# A minibinder against a Sphaerotilaceae thioredoxin

Our target is a thiol-disulfide isomerase/thioredoxin from Sphaerotilaceae.

Target sequence: MIRRALLAAAVGGVGAGVGWRWFESRRLTPGDEALWAARYPRPDGSELALAELRGRPLIVNFWAPWCPPCVQEMPALDRLQRRRPDITLLGIAVDQAEPVRRFLERSPVSYPIVVAGFAGVGLSQQLGNPGSGLPYTVLMAPSGRQVRHKFGETSDTELESWLD

Starting minibinder: DNYIVLLAKNSDGSDKYKAFIIKVNGKKYLLVLVQTDGKEIDDEDAIKAAKKYKDFLEKNPPSEYDSKSFPDGVFTKAYVREID

In silico complex, binder last:
Amino acid sequence: MIRRALLAAAVGGVGAGVGWRWFESRRLTPGDEALWAARYPRPDGSELALAELRGRPLIVNFWAPWCPPCVQEMPALDRLQRRRPDITLLGIAVDQAEPVRRFLERSPVSYPIVVAGFAGVGLSQQLGNPGSGLPYTVLMAPSGRQVRHKFGETSDTELESWLD
Amino acid sequence: DNYIVLLAKNSDGSDKYKAFIIKVNGKKYLLVLVQTDGKEIDDEDAIKAAKKYKDFLEKNPPSEYDSKSFPDGVFTKAYVREID
């Protein structure tokens, strides 16, 4: 028995969208599940399973070395991570490993970066980015659910306001 | 033609960069179209320019993985890089 309060609100049926599945406002979307199922290499080649980051507030930032507004905001993201060690930031690079490594050698950040290749745009679309624009930033709650997003350049004060 | 359009936006929401993954003679390239003079270019014009650069690259493929300058009349500047 999954959720008694929700079952009381729903007249039982089996199937997507039936009210007894109710609890739907707390359910992960297919995009949320795609994020948690993803595995990407870090710039050093070691793999990160993104499910390992679940359980704490997670700010996911889709970026690329060829994307000037992405690069312009990265120092602010680094400051936020240093100021808020209680959250995790994750940069998902929409490029190949070598350009990402070269960029980070010149402009390092303290938060983790993974390399999704150009296919990473698809994950961003599943997370609510239909225009495929960069930068794209989402906040994932500890439950694994997306709770905020923004297209375009952000700031540490704006992102920190998402956390209260 | 199969284009993947990736937009890079300024903090004010204006589009200054449009990036494409294009295929030329069996090889894939990242093409970044850059507007450096404040002139706005909508998506339709950017796609036309990307197609023109694709046709140019078919006749003048890069010898390296670095960007090349293209003639004025499409954008103020463009970068191209071969990708895997």

Every structure and binding change here is a computer's prediction, not a laboratory observation.

## The binder's strands and the loop at position 11

We begin with A19->P and D84->E, and computed binding goes down. The binder's A19 rests against target W66, while its D84 only grazes target Q96; after the substitutions, the model cannot place the binder reliably. Proline lacks a backbone NH and may disrupt the second strand, though the two changes cannot be separated.

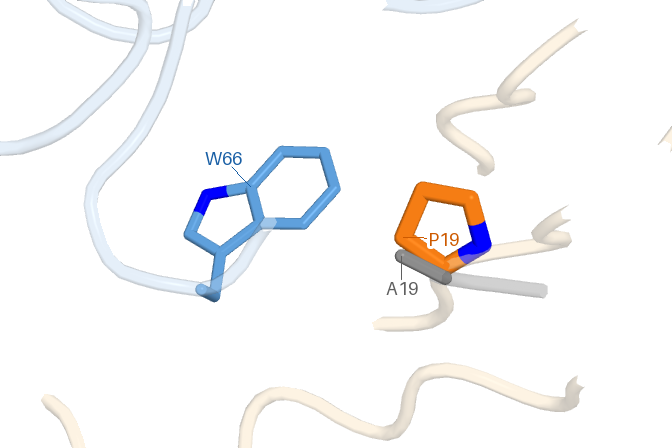
A19->P near target W66, with the old side chain gray, the new one orange and target residues blue. These views use one predicted model apiece and draw its polar contacts as dashes; only those that persist from model to model count as bonds in the text.

Next come S11->Q and V32->G, which are expected to hurt. In the starting design, binder S11 lies against target E153 and binder V32 brushes target W66. This candidate's placement is uncertain, but glycine often destabilizes strands and could be responsible.

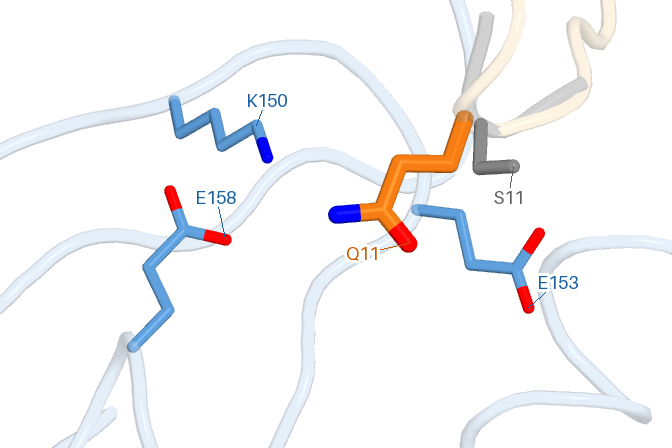
S11->Q with target K150, E153 and E158.

Pairing S11->Y with I83->Q is predicted to diminish binding sharply. Binder I83 normally nestles against target Q96 and F118. With no dependable pose, we can only infer that polar glutamine suits this spot poorly, or that tyrosine fits awkwardly near target E153.

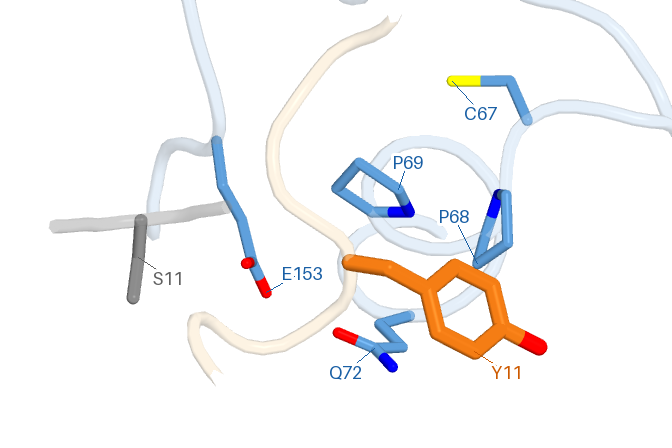
S11->Y, overlaid on the earlier pose, with target C67, P68, P69, Q72 and E153.

With L30->Y and I83->R, computed binding falls. Both original binder residues touch target F118, and L30 also meets target W66. The new arrangement is unresolved, but a hydroxyl and a charge may be unwelcome against these aromatic rings.

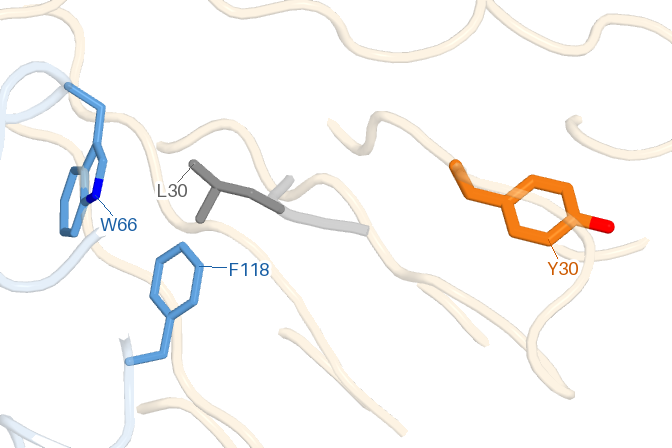
L30->Y, overlaid on the earlier pose, with target W66 and F118.

S11->R with D84->L leaves computed binding essentially unchanged. The binder's arginine keeps the contact with target E153 and adds a hydrogen bond to the backbone of target T154, while leucine skims target Q96 just as aspartate did. So position 11 can accept a long side chain here, but an extra hydrogen bond need not pay off.

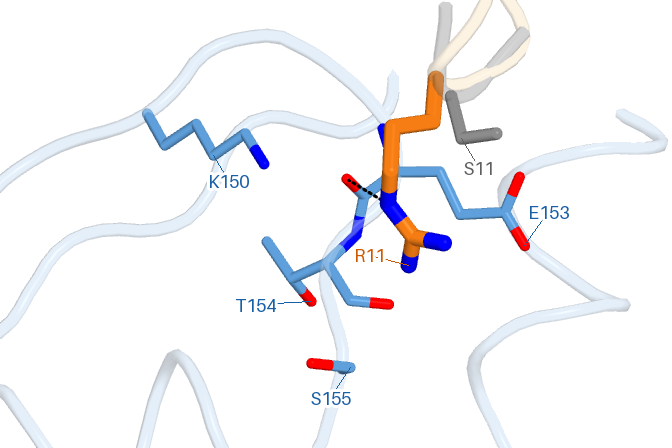
S11->R with target K150, E153, T154 and S155.

The candidate carrying Y17->F and I83->H is expected to hurt binding. Binder Y17 lies on target P68 and P69, a familiar pairing of aromatic ring and proline. Phenylalanine keeps the ring but drops the hydroxyl, and histidine again puts polarity beside target F118. Either could matter, and the pose is too doubtful to tell. The starting design remains the running best.

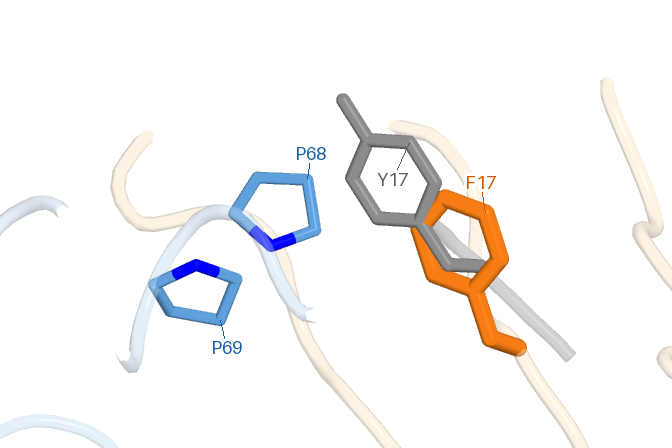
Y17->F with target P68 and P69.

## Along the target's L134 loop and W66

Now take K9->E and D15->K: computed binding goes up, making this the running best. Binder K9 had a backbone hydrogen bond with target L134, whereas E9 only brushes target P69, L134 and F151. Binder position 15 has no lasting target contact before or after, but binder L7 gains one with target G133. These contacts do not clearly explain the gain.

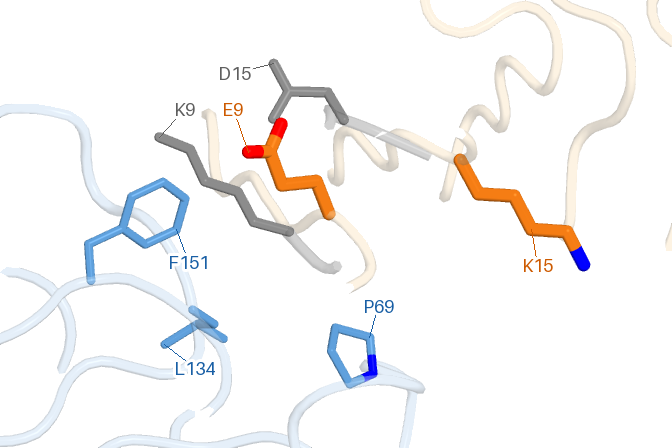
K9->E and D15->K with target P69, L134 and F151.

On that background, K16->A and V32->T are predicted to diminish binding. Binder position 16 stays clear of the target. Binder V32 now sits against target W66, which threonine hardly reaches, and binder L7 loses its backbone hydrogen bond to target S132 and its contact with target F151. Together with the glycine candidate, this suggests that position 32 prefers a nonpolar side chain.

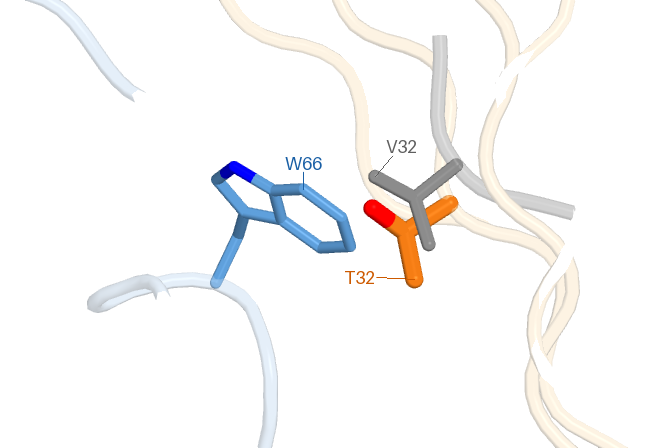
V32->T with target W66.

When we substitute L6->I and L30->H, computed binding drops steeply. Binder L6 had leaned on target W66 and V121, and binder L30 on target W66 and F118. No trustworthy pose remains. Histidine, like tyrosine, may fit position 30 badly, although isoleucine's different branching could also contribute.

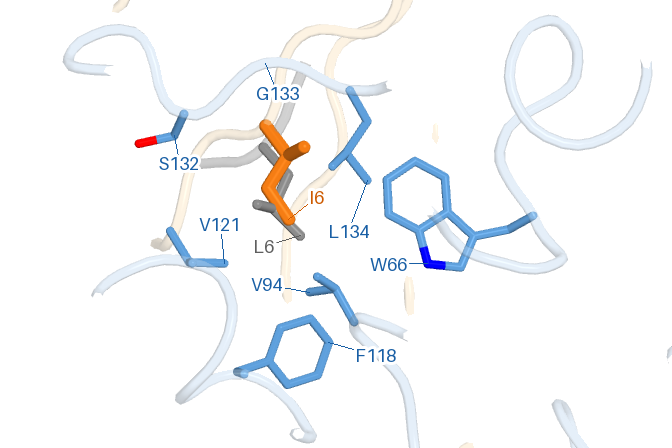
L6->I with target W66, V94, F118, V121, S132, G133 and L134.

V5->R together with D45->T is predicted to boost binding, and both join the running best. Binder V5 only grazed target S132, and neither new residue holds a target contact, yet the binder settles differently. Its L6 leaves target W66 and V121. Its L7 gives up the backbone bond to target S132 and moves onto target W66 and F118, while its E9 forms a backbone hydrogen bond with target L134. The benefit plausibly comes from this reseating.

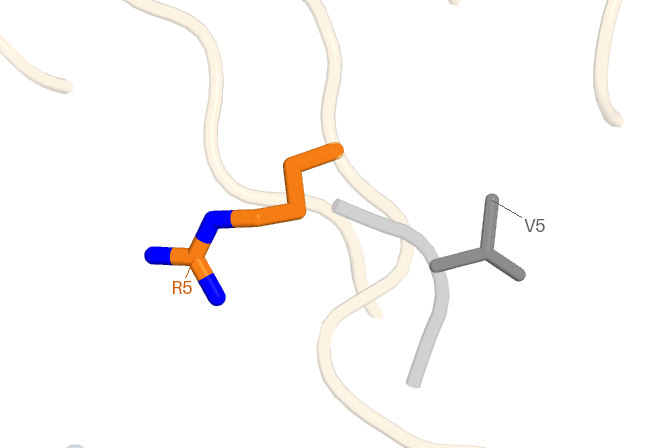
V5->R, with the old binder overlaid on the new pose and no target residue near enough to show.

## The target's aromatic patch and D95

Combining L7->E with R81->N is expected to hurt badly. Binder L7 covers target W66 and F118, while binder R81 forms a salt bridge with target D95 and rests on target P99. The model finds no reliable placement, perhaps because glutamate brings charge to a greasy patch and asparagine cannot keep the ion pair.

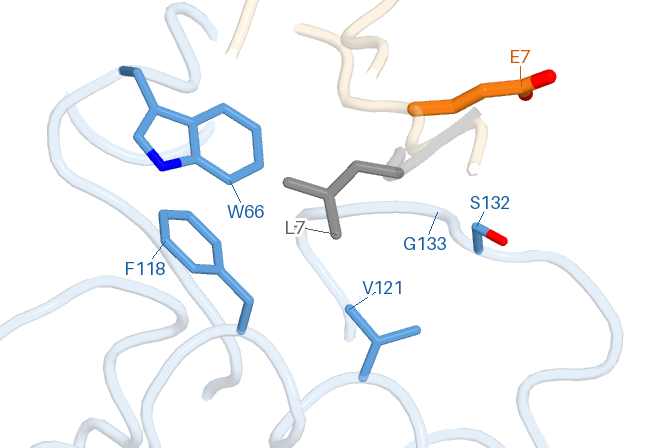
L7->E, overlaid on the earlier pose, with target W66, F118, V121, S132 and G133.

For L6->V with R81->N, computed binding again plunges. Binder L6 no longer has a stable target contact, so suspicion falls on losing the salt bridge to target D95. Still, the pose is undetermined, and valine, like isoleucine earlier, might disturb the binder's own packing.

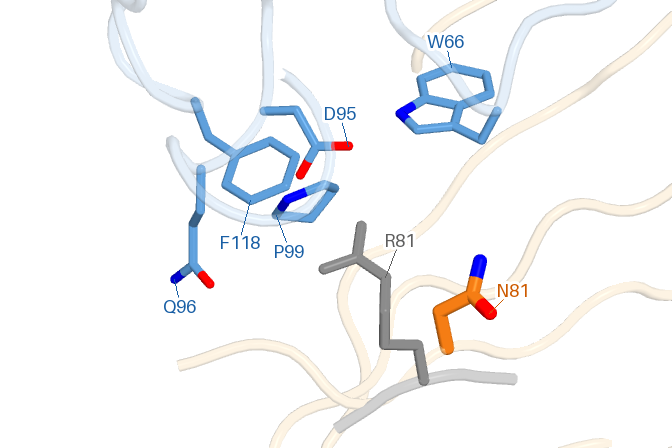
R81->N with target W66, D95, Q96, P99 and F118.

L30->Y and R81->W are predicted to diminish binding greatly. They replace the binder's leucine on target W66 and F118 and its arginine at target D95, leaving no convincing pose. Tryptophan could in principle lie on target P99, but it offers the aspartate no opposite charge.

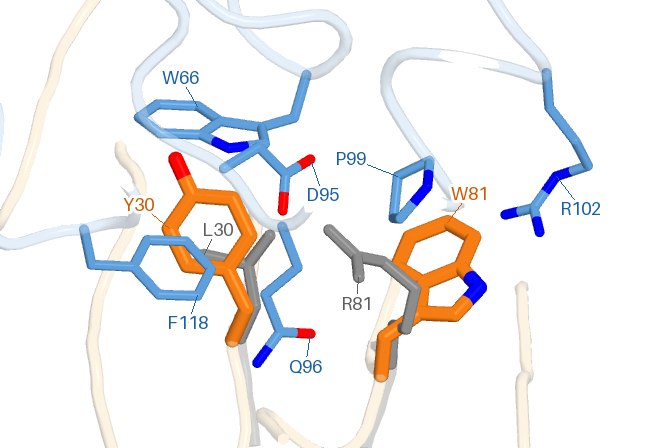
R81->W and L30->Y, overlaid on the earlier pose, with target W66, D95, Q96, P99, R102 and F118.

With L7->M and E9->K, computed binding goes down, and the binder slides. Its M7 trades contact with target W66 and F118 for backbone hydrogen bonds with target S132 and L134. Its K9 loses the bond to target L134, merely brushing that residue, P69 and F151. Binder L6 returns to target W66 and V121, and binder D84 gains a hydrogen bond with target Q96. However, binder A8 leaves target W66, and binder S11 loses its hold on target G133 and L134. This resembles the earlier seating, which appears less favorable.

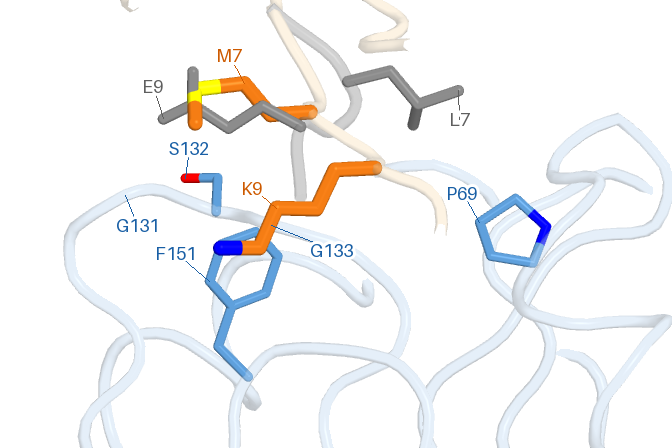
L7->M and E9->K, with the old binder overlaid on the new pose, near target P69, G131, S132, G133 and F151.

## The binder's outer positions and interface rim

N2->D and F56->E are expected to help, and this candidate becomes the running best. Binder position 2 is in a loop and 56 is in a helix, and neither keeps a target contact before or after. Added negative charge or an effect on the fold might contribute, but the contacts offer no explanation.

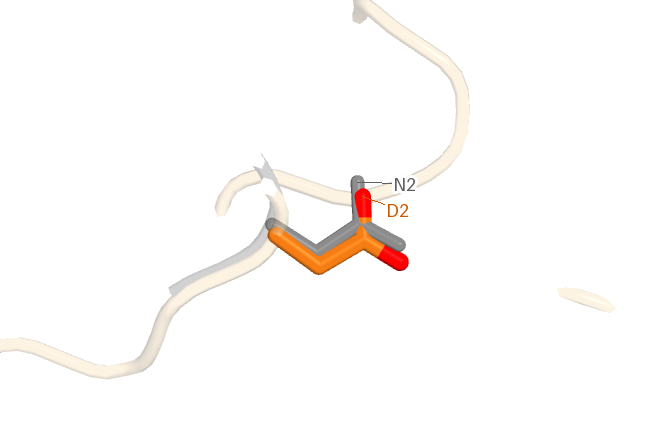
N2->D, with no target residue near enough to show.

Computed binding falls a long way with F70->M and R81->V. Binder F70 is a loop residue without a persistent target contact, while valine removes the charge that pairs with target D95. The pose is again uncertain. Every replacement of R81 has come with a large predicted loss, which implicates the arginine, though it never changes alone.

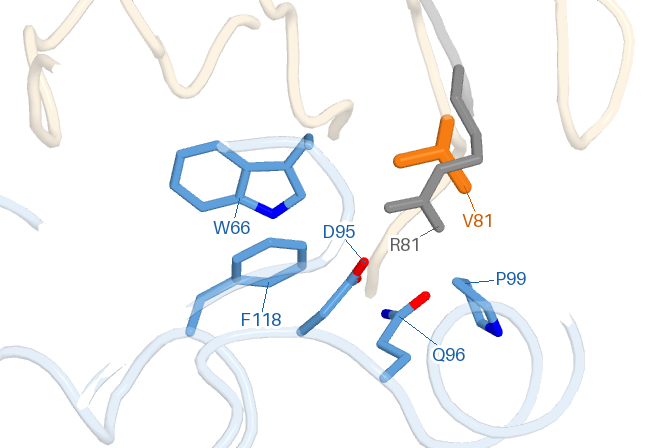
R81->V, overlaid on the earlier pose, with target W66, D95, Q96, P99 and F118.

A8->L with S11->E is predicted to diminish binding severely. In the running best, binder S11 tucks against target G133, L134 and F151 and hydrogen-bonds to the backbone of target L134, P135 and G152; glutamate keeps none of this. Binder position 8 moves from target W66 to C67 and L134. As the pose shifts, binder L7 loses target F118, binder E9 its bond to target L134, and binder V34 its contact with target P68. Larger side chains may not fit this seating, although arginine was tolerated at 11 in the starting one.

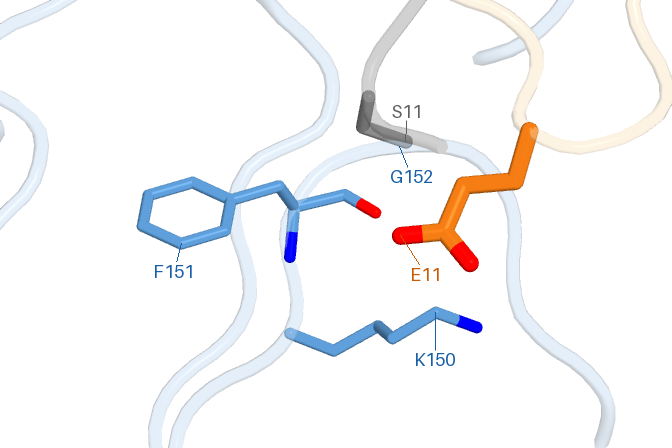
S11->E, with the old binder overlaid on the new pose, near target K150, F151 and G152.

## What the target wants

The overall best carries N2->D, V5->R, K9->E, D15->K, D45->T and F56->E. Its computed binding is far above the starting design's, and its interface is confidently modelled.

Final sequence: DDYIRLLAENSDGSKKYKAFIIKVNGKKYLLVLVQTDGKEIDDETAIKAAKKYKDELEKNPPSEYDSKSFPDGVFTKAYVREID

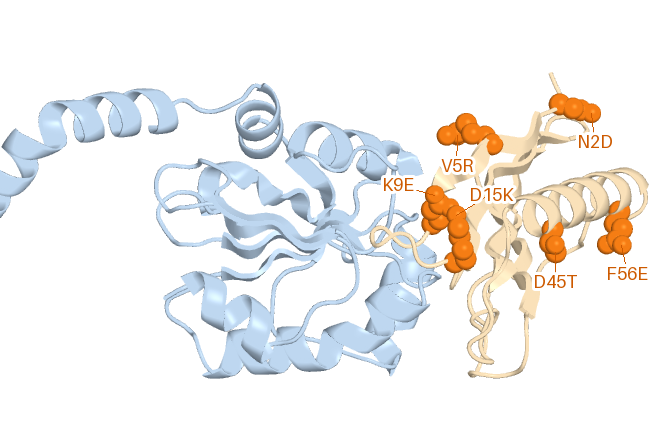
The final complex, target pale blue and binder pale orange, with side chains that differ from the start as orange spheres.

Because substitutions come in pairs, individual preferences remain inferences. The predictions favor nonpolar cover for target W66 and F118: binder L7 and L30 on both, small A8 and A19 plus V32 on the tryptophan, and I83 on the phenylalanine. They favor binder R81 opposite target D95, and binder Y17 across target W66 through P69, hydrogen-bonding to target L134. That same target residue pairs with the backbone of binder E9 and S11, with the small serine also bonding to target P135 and G152. Binder D12, V34 and D84 complete the rim at target F151, P68 and Q96, respectively.

The predictions argue against polar groups on the aromatic patch, losing the arginine at 81, proline or glycine in the strands, and crowding positions 8 and 11 in the final seating. They also favor exploring beyond the interface, since most retained substitutions make no steady contact with the target.